# Side-chain replacements in a nanobody designed against ClpS

The target was the ATP-dependent Clp protease adaptor ClpS from Actinomycetota: MAATKRGPARESAPATQRKNRTEPPYNVLLHNDWSNSMTRVVLVLRRVVPGMTFARATGIMLEAHTRGKSVVKSCHRELAELYEERLEAEGLTASVERA

The starting binder was a nanobody of 126 residues: QVQLQESGGGLVQAGGSLRLSCAASGRLFSRSVMGWYRQAPGKEREFVATIDSDGDTDYADSVKGRFTISRDNAKNTVYLQMNSLKPEDTAVYYCAAVDFQYSPSGRLLSGATLYWGQGTQVTVSS

The site was a mostly helical surface of ClpS between Ser37 and Arg67. It combined nonpolar side chains (Met38, Val42, Leu43, Phe54, Leu62) with polar ones (Thr39, Arg56, Thr58, Arg67). The nanobody met it with all three complementarity-determining regions (CDRs) and part of its framework.

All structures and changes in binding described here were computed, not measured. Numbering is sequential along each chain, and residues belong to the binder unless assigned to the target, ClpS. Each trial made one replacement in the parent, the best design at that point, and was compared with it.

## Trial 1: D58S

Asp58 in CDR2 lay against target Arg56. Under the D58S variant, the predicted interaction was essentially unaffected. Serine touched target Ala55 as well as Arg56, while framework Tyr37 gained a hydrogen bond to the backbone of target Gly59 and Phe47 met target Gly59 and Glu63. These additions brought no clear advantage, and the parent was kept.

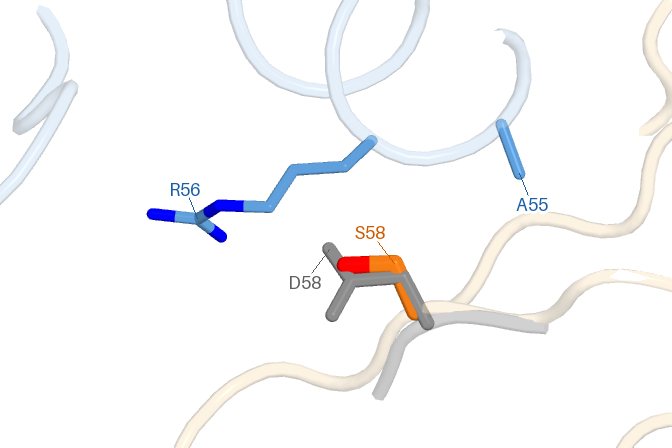
D58S beside target Ala55 and Arg56, with the old side chain in gray, the new one in orange and target residues in blue. Only one of the repeated predictions is pictured each time, with dashes for its possible hydrogen bonds; the description keeps to bonds found in a majority of the models.

## Trial 2: T113F

Thr113 in CDR3 only grazed target Met38. For T113F, the predicted outcome was no appreciable change in affinity. Phenylalanine remained just as marginal, although Trp116 gained contact with target Thr66. The position was probably too peripheral for a larger ring to help, and threonine stayed.

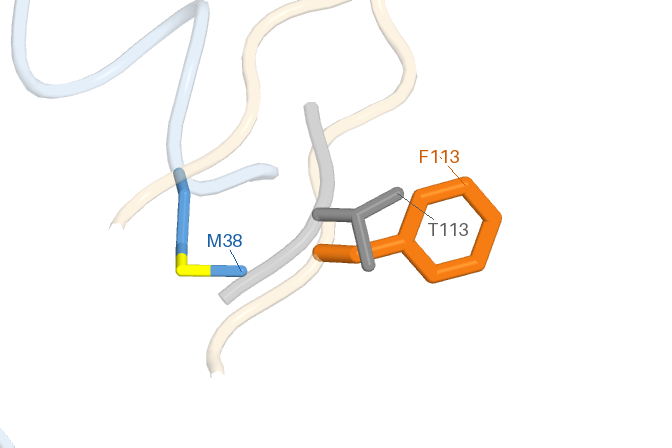
T113F beside target Met38.

## Trial 3: V33Y

Val33 in CDR1 rested on target Phe54 and Thr58. With V33Y, modelled binding worsened. Tyrosine left target Phe54 and lay across Thr58, Gly59 and Leu62. Trp116 reached target Thr66, but Thr50 lost its hydrogen bond to the backbone of target Ala55, and Asp52 and Asp56 also lost contacts. The bulky ring appeared to unsettle the neighbouring CDR2 and was not retained.

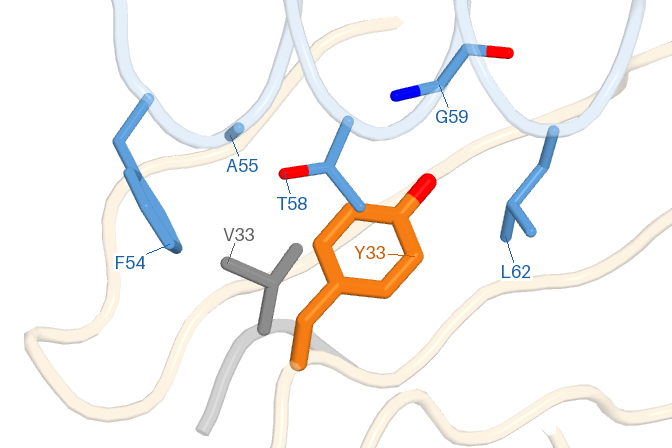
V33Y with target Phe54, Ala55, Thr58, Gly59 and Leu62.

## Trial 4: L108A

Leu108 in CDR3 covered a patch formed by target Thr39, Leu43 and Phe54. Under L108A, interaction with the target was predicted to be disfavoured. Alanine made no lasting contact, and the backbone hydrogen bond to target Thr39 passed from Leu109 to Gly111. A methyl group was probably too short to cover this largely nonpolar patch, and leucine stayed.

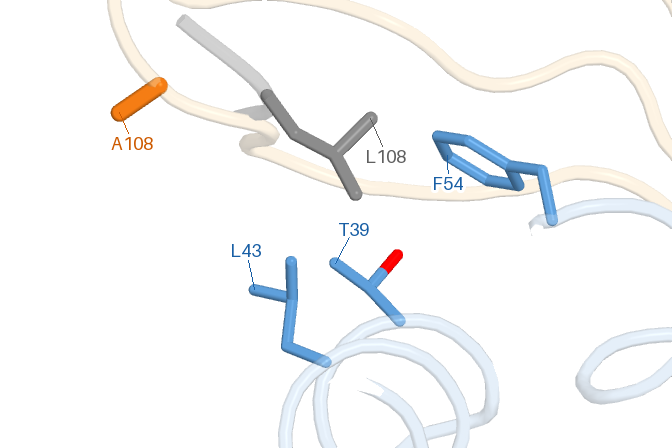
L108A with target Thr39, Leu43 and Phe54.

## Trial 5: A112Y

Ala112 in CDR3 sat against target Met38. The predicted outcome for A112Y was a loss of affinity. Tyrosine still touched that methionine, but Leu114 no longer did, and the Leu109 backbone lost its hydrogen bond to target Thr39. Accommodating the ring may have displaced the surrounding loop. The starting design remained the parent.

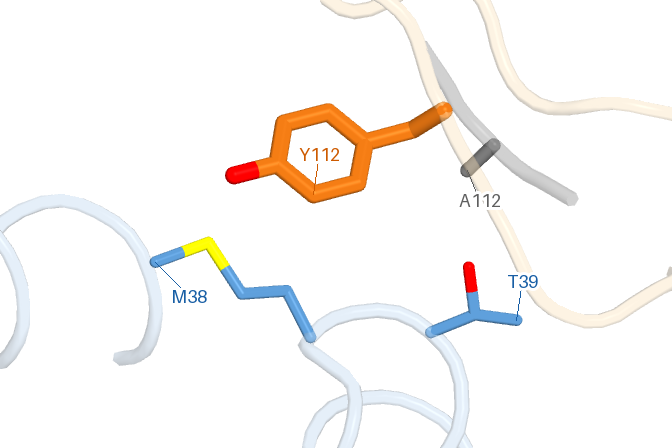
A112Y beside target Met38 and Thr39.

## Trial 6: L114H

Leu114 in CDR3 contacted target Met38 and Leu62. With L114H, computed binding improved, and the variant became the parent. Histidine kept both contacts. In the framework, Tyr37 gained a hydrogen bond to the backbone of target Gly59, the Phe47 backbone bonded to target Glu63, and Trp116 met target Leu62. Asp56 lost contact with target Thr53.

Histidine may have let the framework settle more closely against the helix. The Tyr37 bond was unlikely to be the whole explanation, since it had also appeared in trial 1 without benefit.

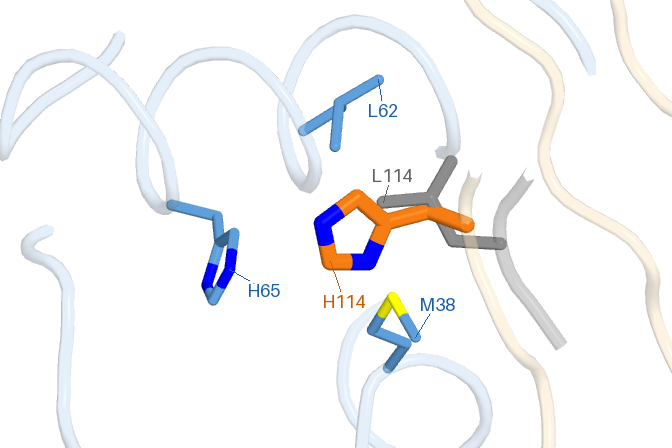
L114H with target Met38, Leu62 and His65.

## Trial 7: S110D

Ser110 in CDR3 made only glancing contact with target Ser37 and Thr39. Under S110D, the predicted interaction was favoured. Aspartate formed a hydrogen bond to target Ser37, a loop residue, probably because its carboxylate reached farther than the serine hydroxyl and was a strong acceptor. The replacement was carried forward together with L114H.

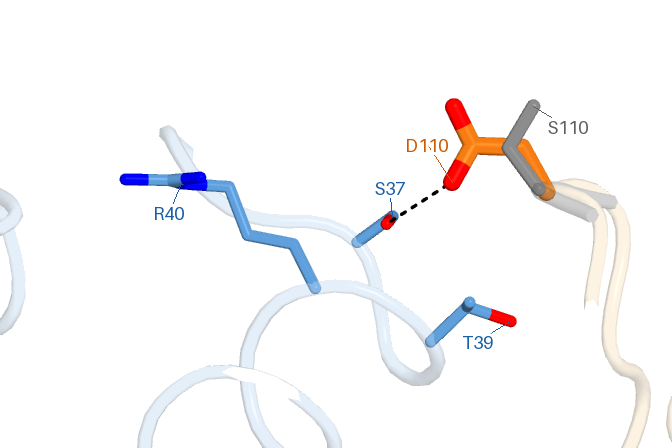
S110D with target Ser37, Thr39 and Arg40.

## Trial 8: V98N

In the new parent, Val98 in CDR3 lay against target Thr58 and Met61. For V98N, the predicted outcome was a large loss of affinity. Asparagine kept only the threonine contact. Although Asp52 gained a hydrogen bond to the backbone of target Ala55, those made by Tyr37 and Phe47 disappeared. A polar amide was probably ill suited to a snug space beside methionine, and valine was retained.

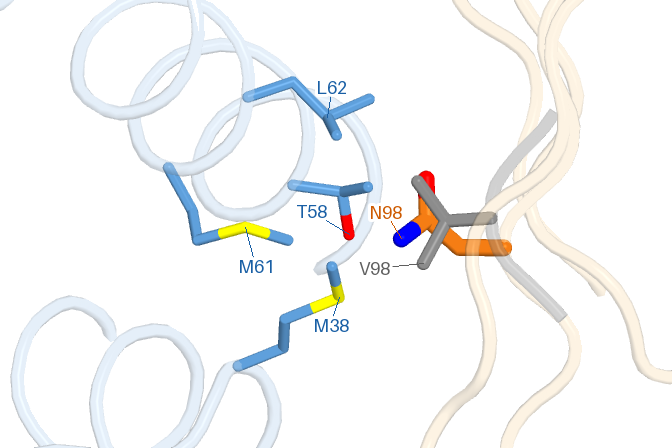
V98N with target Met38, Thr58, Met61 and Leu62.

## Trial 9: L109T

Leu109 in CDR3 was hydrogen-bonded through its backbone to target Thr39. With L109T, modelled binding held at about the same level. Threonine preserved the bond, while Asp58 gained contact with target Ala55 and Leu108 lost contact with target Thr39. Because the position acted through its main chain, the side chain probably mattered little. The parent was unchanged.

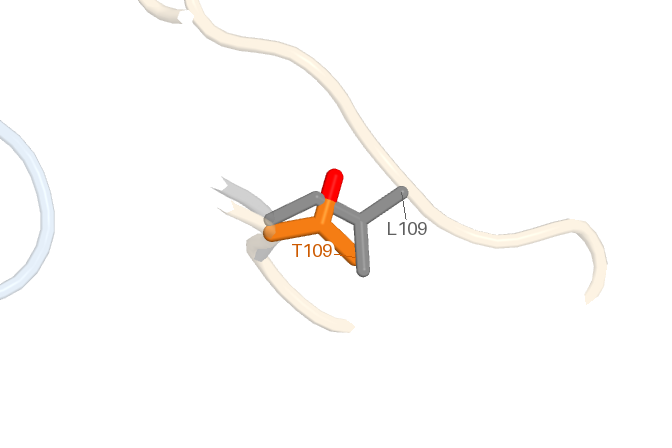
L109T, with no target residue near enough to be drawn.

## Trial 10: P104R

Pro104 in CDR3 had no persistent contact with ClpS. Under P104R, the computed interaction was largely unaffected. Arginine found no partner either, which suggested that the position lay outside the interface even for a long, charged side chain. Proline was kept.

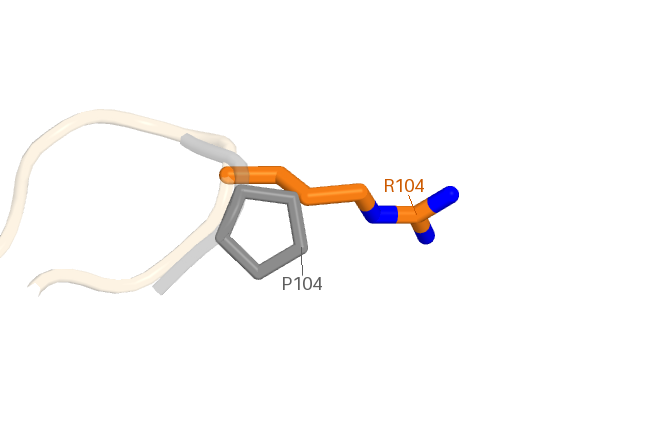
P104R, with no target residue within drawing range.

## Trial 11: V98L

Val98, in contact with target Thr58 and Met61, was next replaced by leucine. The predicted outcome for V98L was a loss of affinity. Leucine kept both contacts and added target Leu62, so the contacts alone did not explain the loss. Together with V98N, the result suggested that the position depended on valine's compact, branched shape as well as its nonpolar character. Valine stayed.

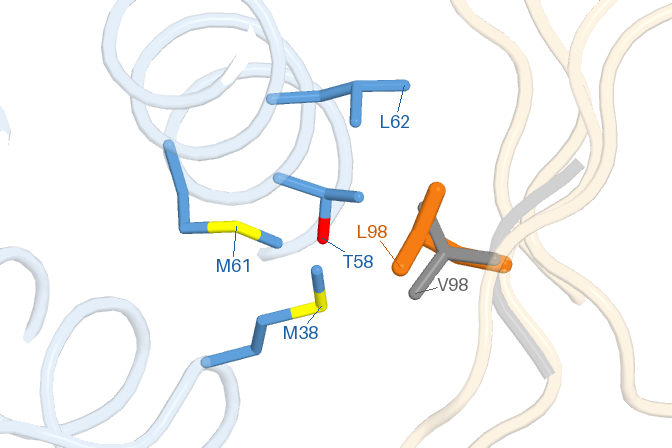
V98L with target Met38, Thr58, Met61 and Leu62.

## Trial 12: F100W

Phe100 in CDR3 nestled among target Val42, Phe54 and Thr58. With F100W, predicted binding worsened. Tryptophan kept those contacts, extended to target Met38, Thr39 and Met61, and formed a hydrogen bond to target Thr58, while Asp52 lost contact with target Phe54. The wider footprint did not account for the outcome, though the indole may have crowded a space that phenylalanine already filled. The parent was kept.

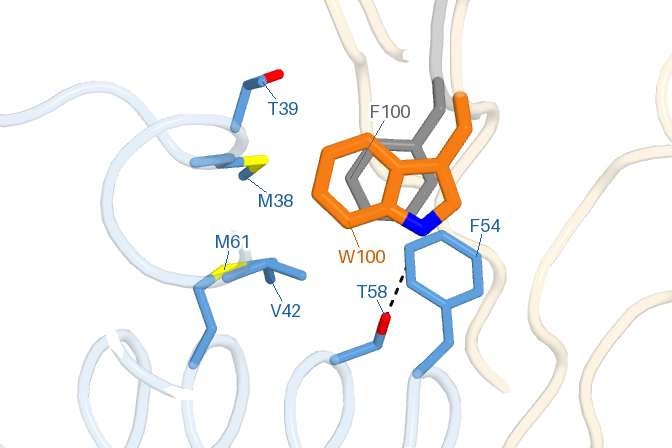
F100W with target Met38, Thr39, Val42, Phe54, Thr58 and Met61.

## Trial 13: V33I

Val33, which touched target Phe54 and Thr58, was lengthened by one carbon to isoleucine. Under V33I, the modelled interaction was disfavoured. Isoleucine touched the same residues, leaving no visible cause. As with tyrosine, a shortage of room was a plausible reason, and valine was retained.

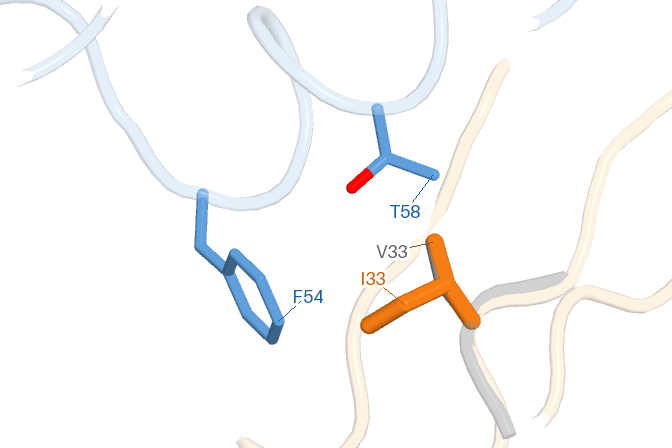
V33I beside target Phe54 and Thr58.

## Trial 14: L108Y

Leu108, lying on target Thr39, Leu43 and Phe54, was replaced by tyrosine. For L108Y, the predicted outcome was a large loss of affinity. Tyrosine retained target Leu43 and Phe54 but left Thr39, and framework Glu44 lost its packing against target Arg67. Since alanine had also fared poorly, the patch seemed to favour a medium-sized aliphatic group over either a small one or a rigid, polar-tipped ring. Leucine stayed.

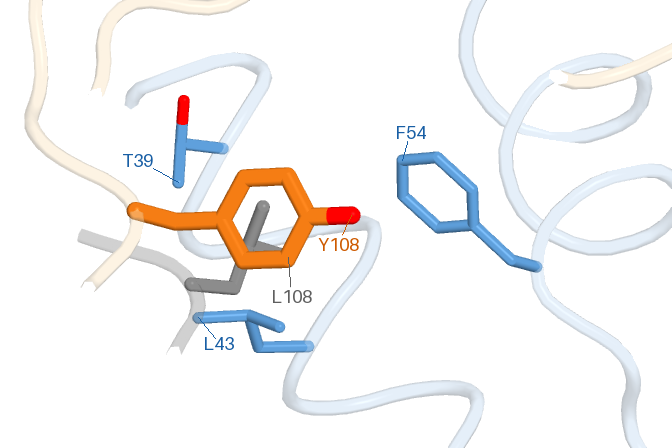
L108Y with target Thr39, Leu43 and Phe54.

## Trial 15: L108Q

Leu108 was then exchanged for glutamine, presenting an amide of similar size to the same patch. With L108Q, computed binding worsened sharply. Glutamine made no stable contact. Leu109 came to rest on target Thr39 and Leu43 but lost its backbone hydrogen bond, and Asp110 lost its bond to target Ser37. Leucine, which was retained, probably served as a hydrophobic anchor that also positioned the adjacent polar contacts.

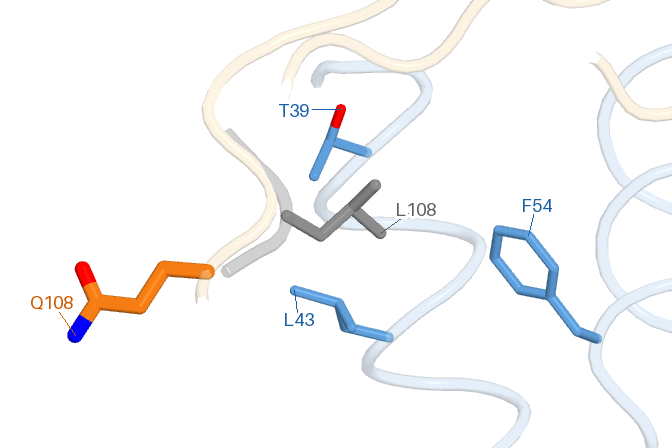
L108Q with target Thr39, Leu43 and Phe54.

## Trial 16: F100L

Phe100, which spanned target Val42, Phe54 and Thr58, was replaced by leucine. Under F100L, the predicted interaction was strongly disfavoured. Leucine reached only target Phe54, and His114 lost contact with target His65. Hydrophobicity alone appeared insufficient: with tryptophan also disfavoured, the space seemed matched to the size and flat shape of a phenyl ring. The parent was unchanged.

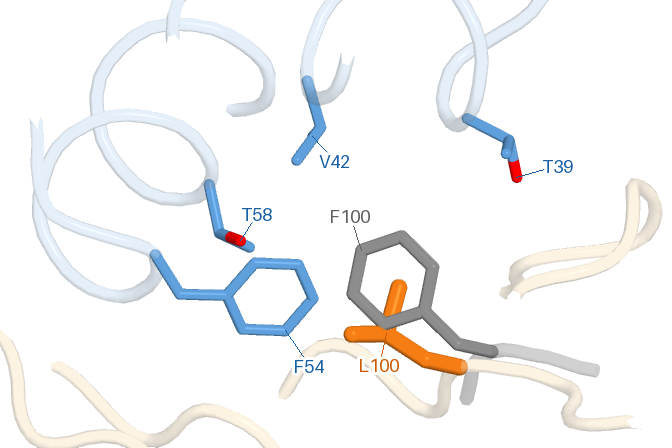
F100L with target Thr39, Val42, Phe54 and Thr58.

## Trial 17: V33Y

V33Y was repeated in the parent carrying L114H and S110D, where Val33 still touched target Phe54 and Thr58. The predicted outcome was again a loss of affinity. Tyrosine shifted to target Thr58, Gly59 and Leu62 as before. Phe47 and Thr50 lost their hydrogen bonds, and Asp52 left target Phe54. The similar disruption in both backgrounds supported a size limit at this position, and valine stayed.

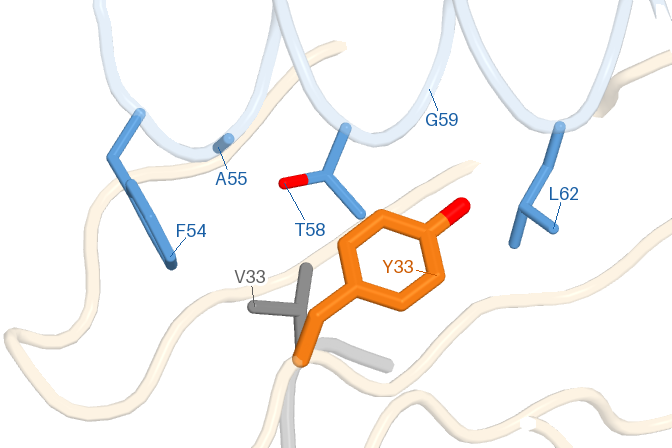
V33Y with target Phe54, Ala55, Thr58, Gly59 and Leu62.

## Trial 18: D52W

Asp52 in CDR2 lay against target Phe54 and Ala55. With D52W, modelled binding worsened greatly. The variant could not be placed on ClpS with confidence, so no new contacts could be assigned. Tryptophan may have been too large to sit so close to the helix, but this remained conjecture. Aspartate was kept.

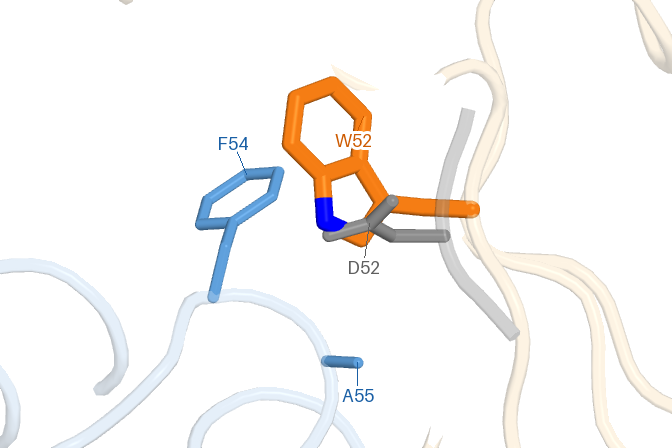
D52W beside target Phe54 and Ala55.

## Trial 19: D58S

D58S was repeated in the parent carrying L114H and S110D, where Asp58 both touched target Arg56 and formed a salt bridge with it. Under this variant, the predicted interaction was favoured, and the replacement was carried forward. Serine gave up the salt bridge, stayed against target Arg56 and added Ala55.

A small neutral group may have cost less to desolvate than a carboxylate. However, serine had made the same contacts in trial 1 without benefit, so the effect appeared to depend on the background in a way the contacts did not explain.

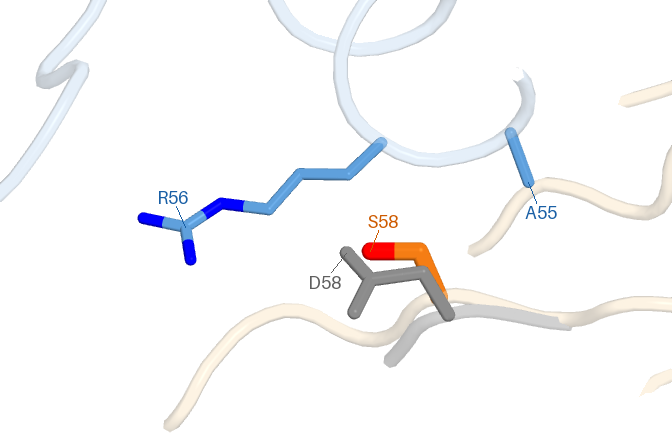
D58S beside target Ala55 and Arg56.

## The final design: D58S, S110D and L114H

The best design carried these three replacements and was predicted, with a confidently modelled interface, to bind far better than the starting nanobody.

Its sequence was: QVQLQESGGGLVQAGGSLRLSCAASGRLFSRSVMGWYRQAPGKEREFVATIDSDGDTSYADSVKGRFTISRDNAKNTVYLQMNSLKPEDTAVYYCAAVDFQYSPSGRLLDGATHYWGQGTQVTVSS

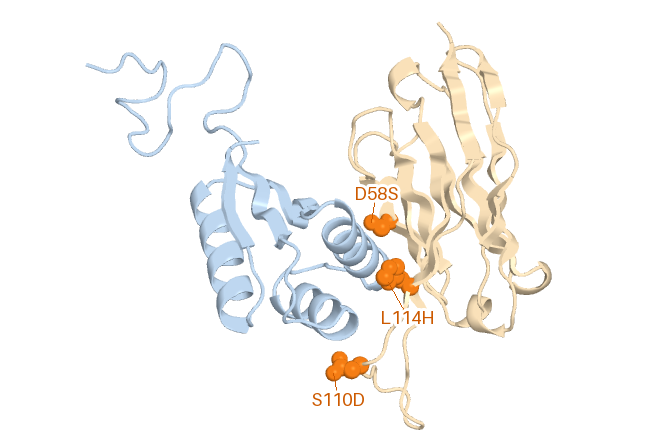
The final complex, with ClpS in pale blue, the nanobody in pale orange and the side chains of Ser58, Asp110 and His114 as orange spheres.

## What the predictions favoured against ClpS

The predictions favoured a closely fitted nonpolar core around target Phe54 and Thr58. On the binder, this meant compact valines at positions 33 and 98, a phenyl ring at 100, and leucine at 108 against target Thr39, Leu43 and Phe54. Every replacement tried at these positions lowered predicted affinity, including those that added contacts.

The predicted gains lay around that core. They came from histidine at 114 beside target Met38, Leu62 and His65, from a hydrogen-bonding aspartate at 110 facing target Ser37 and, once those were present, from a small neutral serine at 58. Hydrogen bonds from Tyr37 and Thr50 to the target backbone, and from the backbones of Phe47 and Leu109 to target Glu63 and Thr39, supported the final interface. Binder positions 104, 109 and 113 each tolerated the one replacement tried.

The predictions argued against added bulk at binder positions 33, 52, 98 and 112, polar amides at 98 and 108, and either smaller or larger side chains at 100 and 108. On this surface, a close match in shape appeared to matter more than a wider spread of contacts.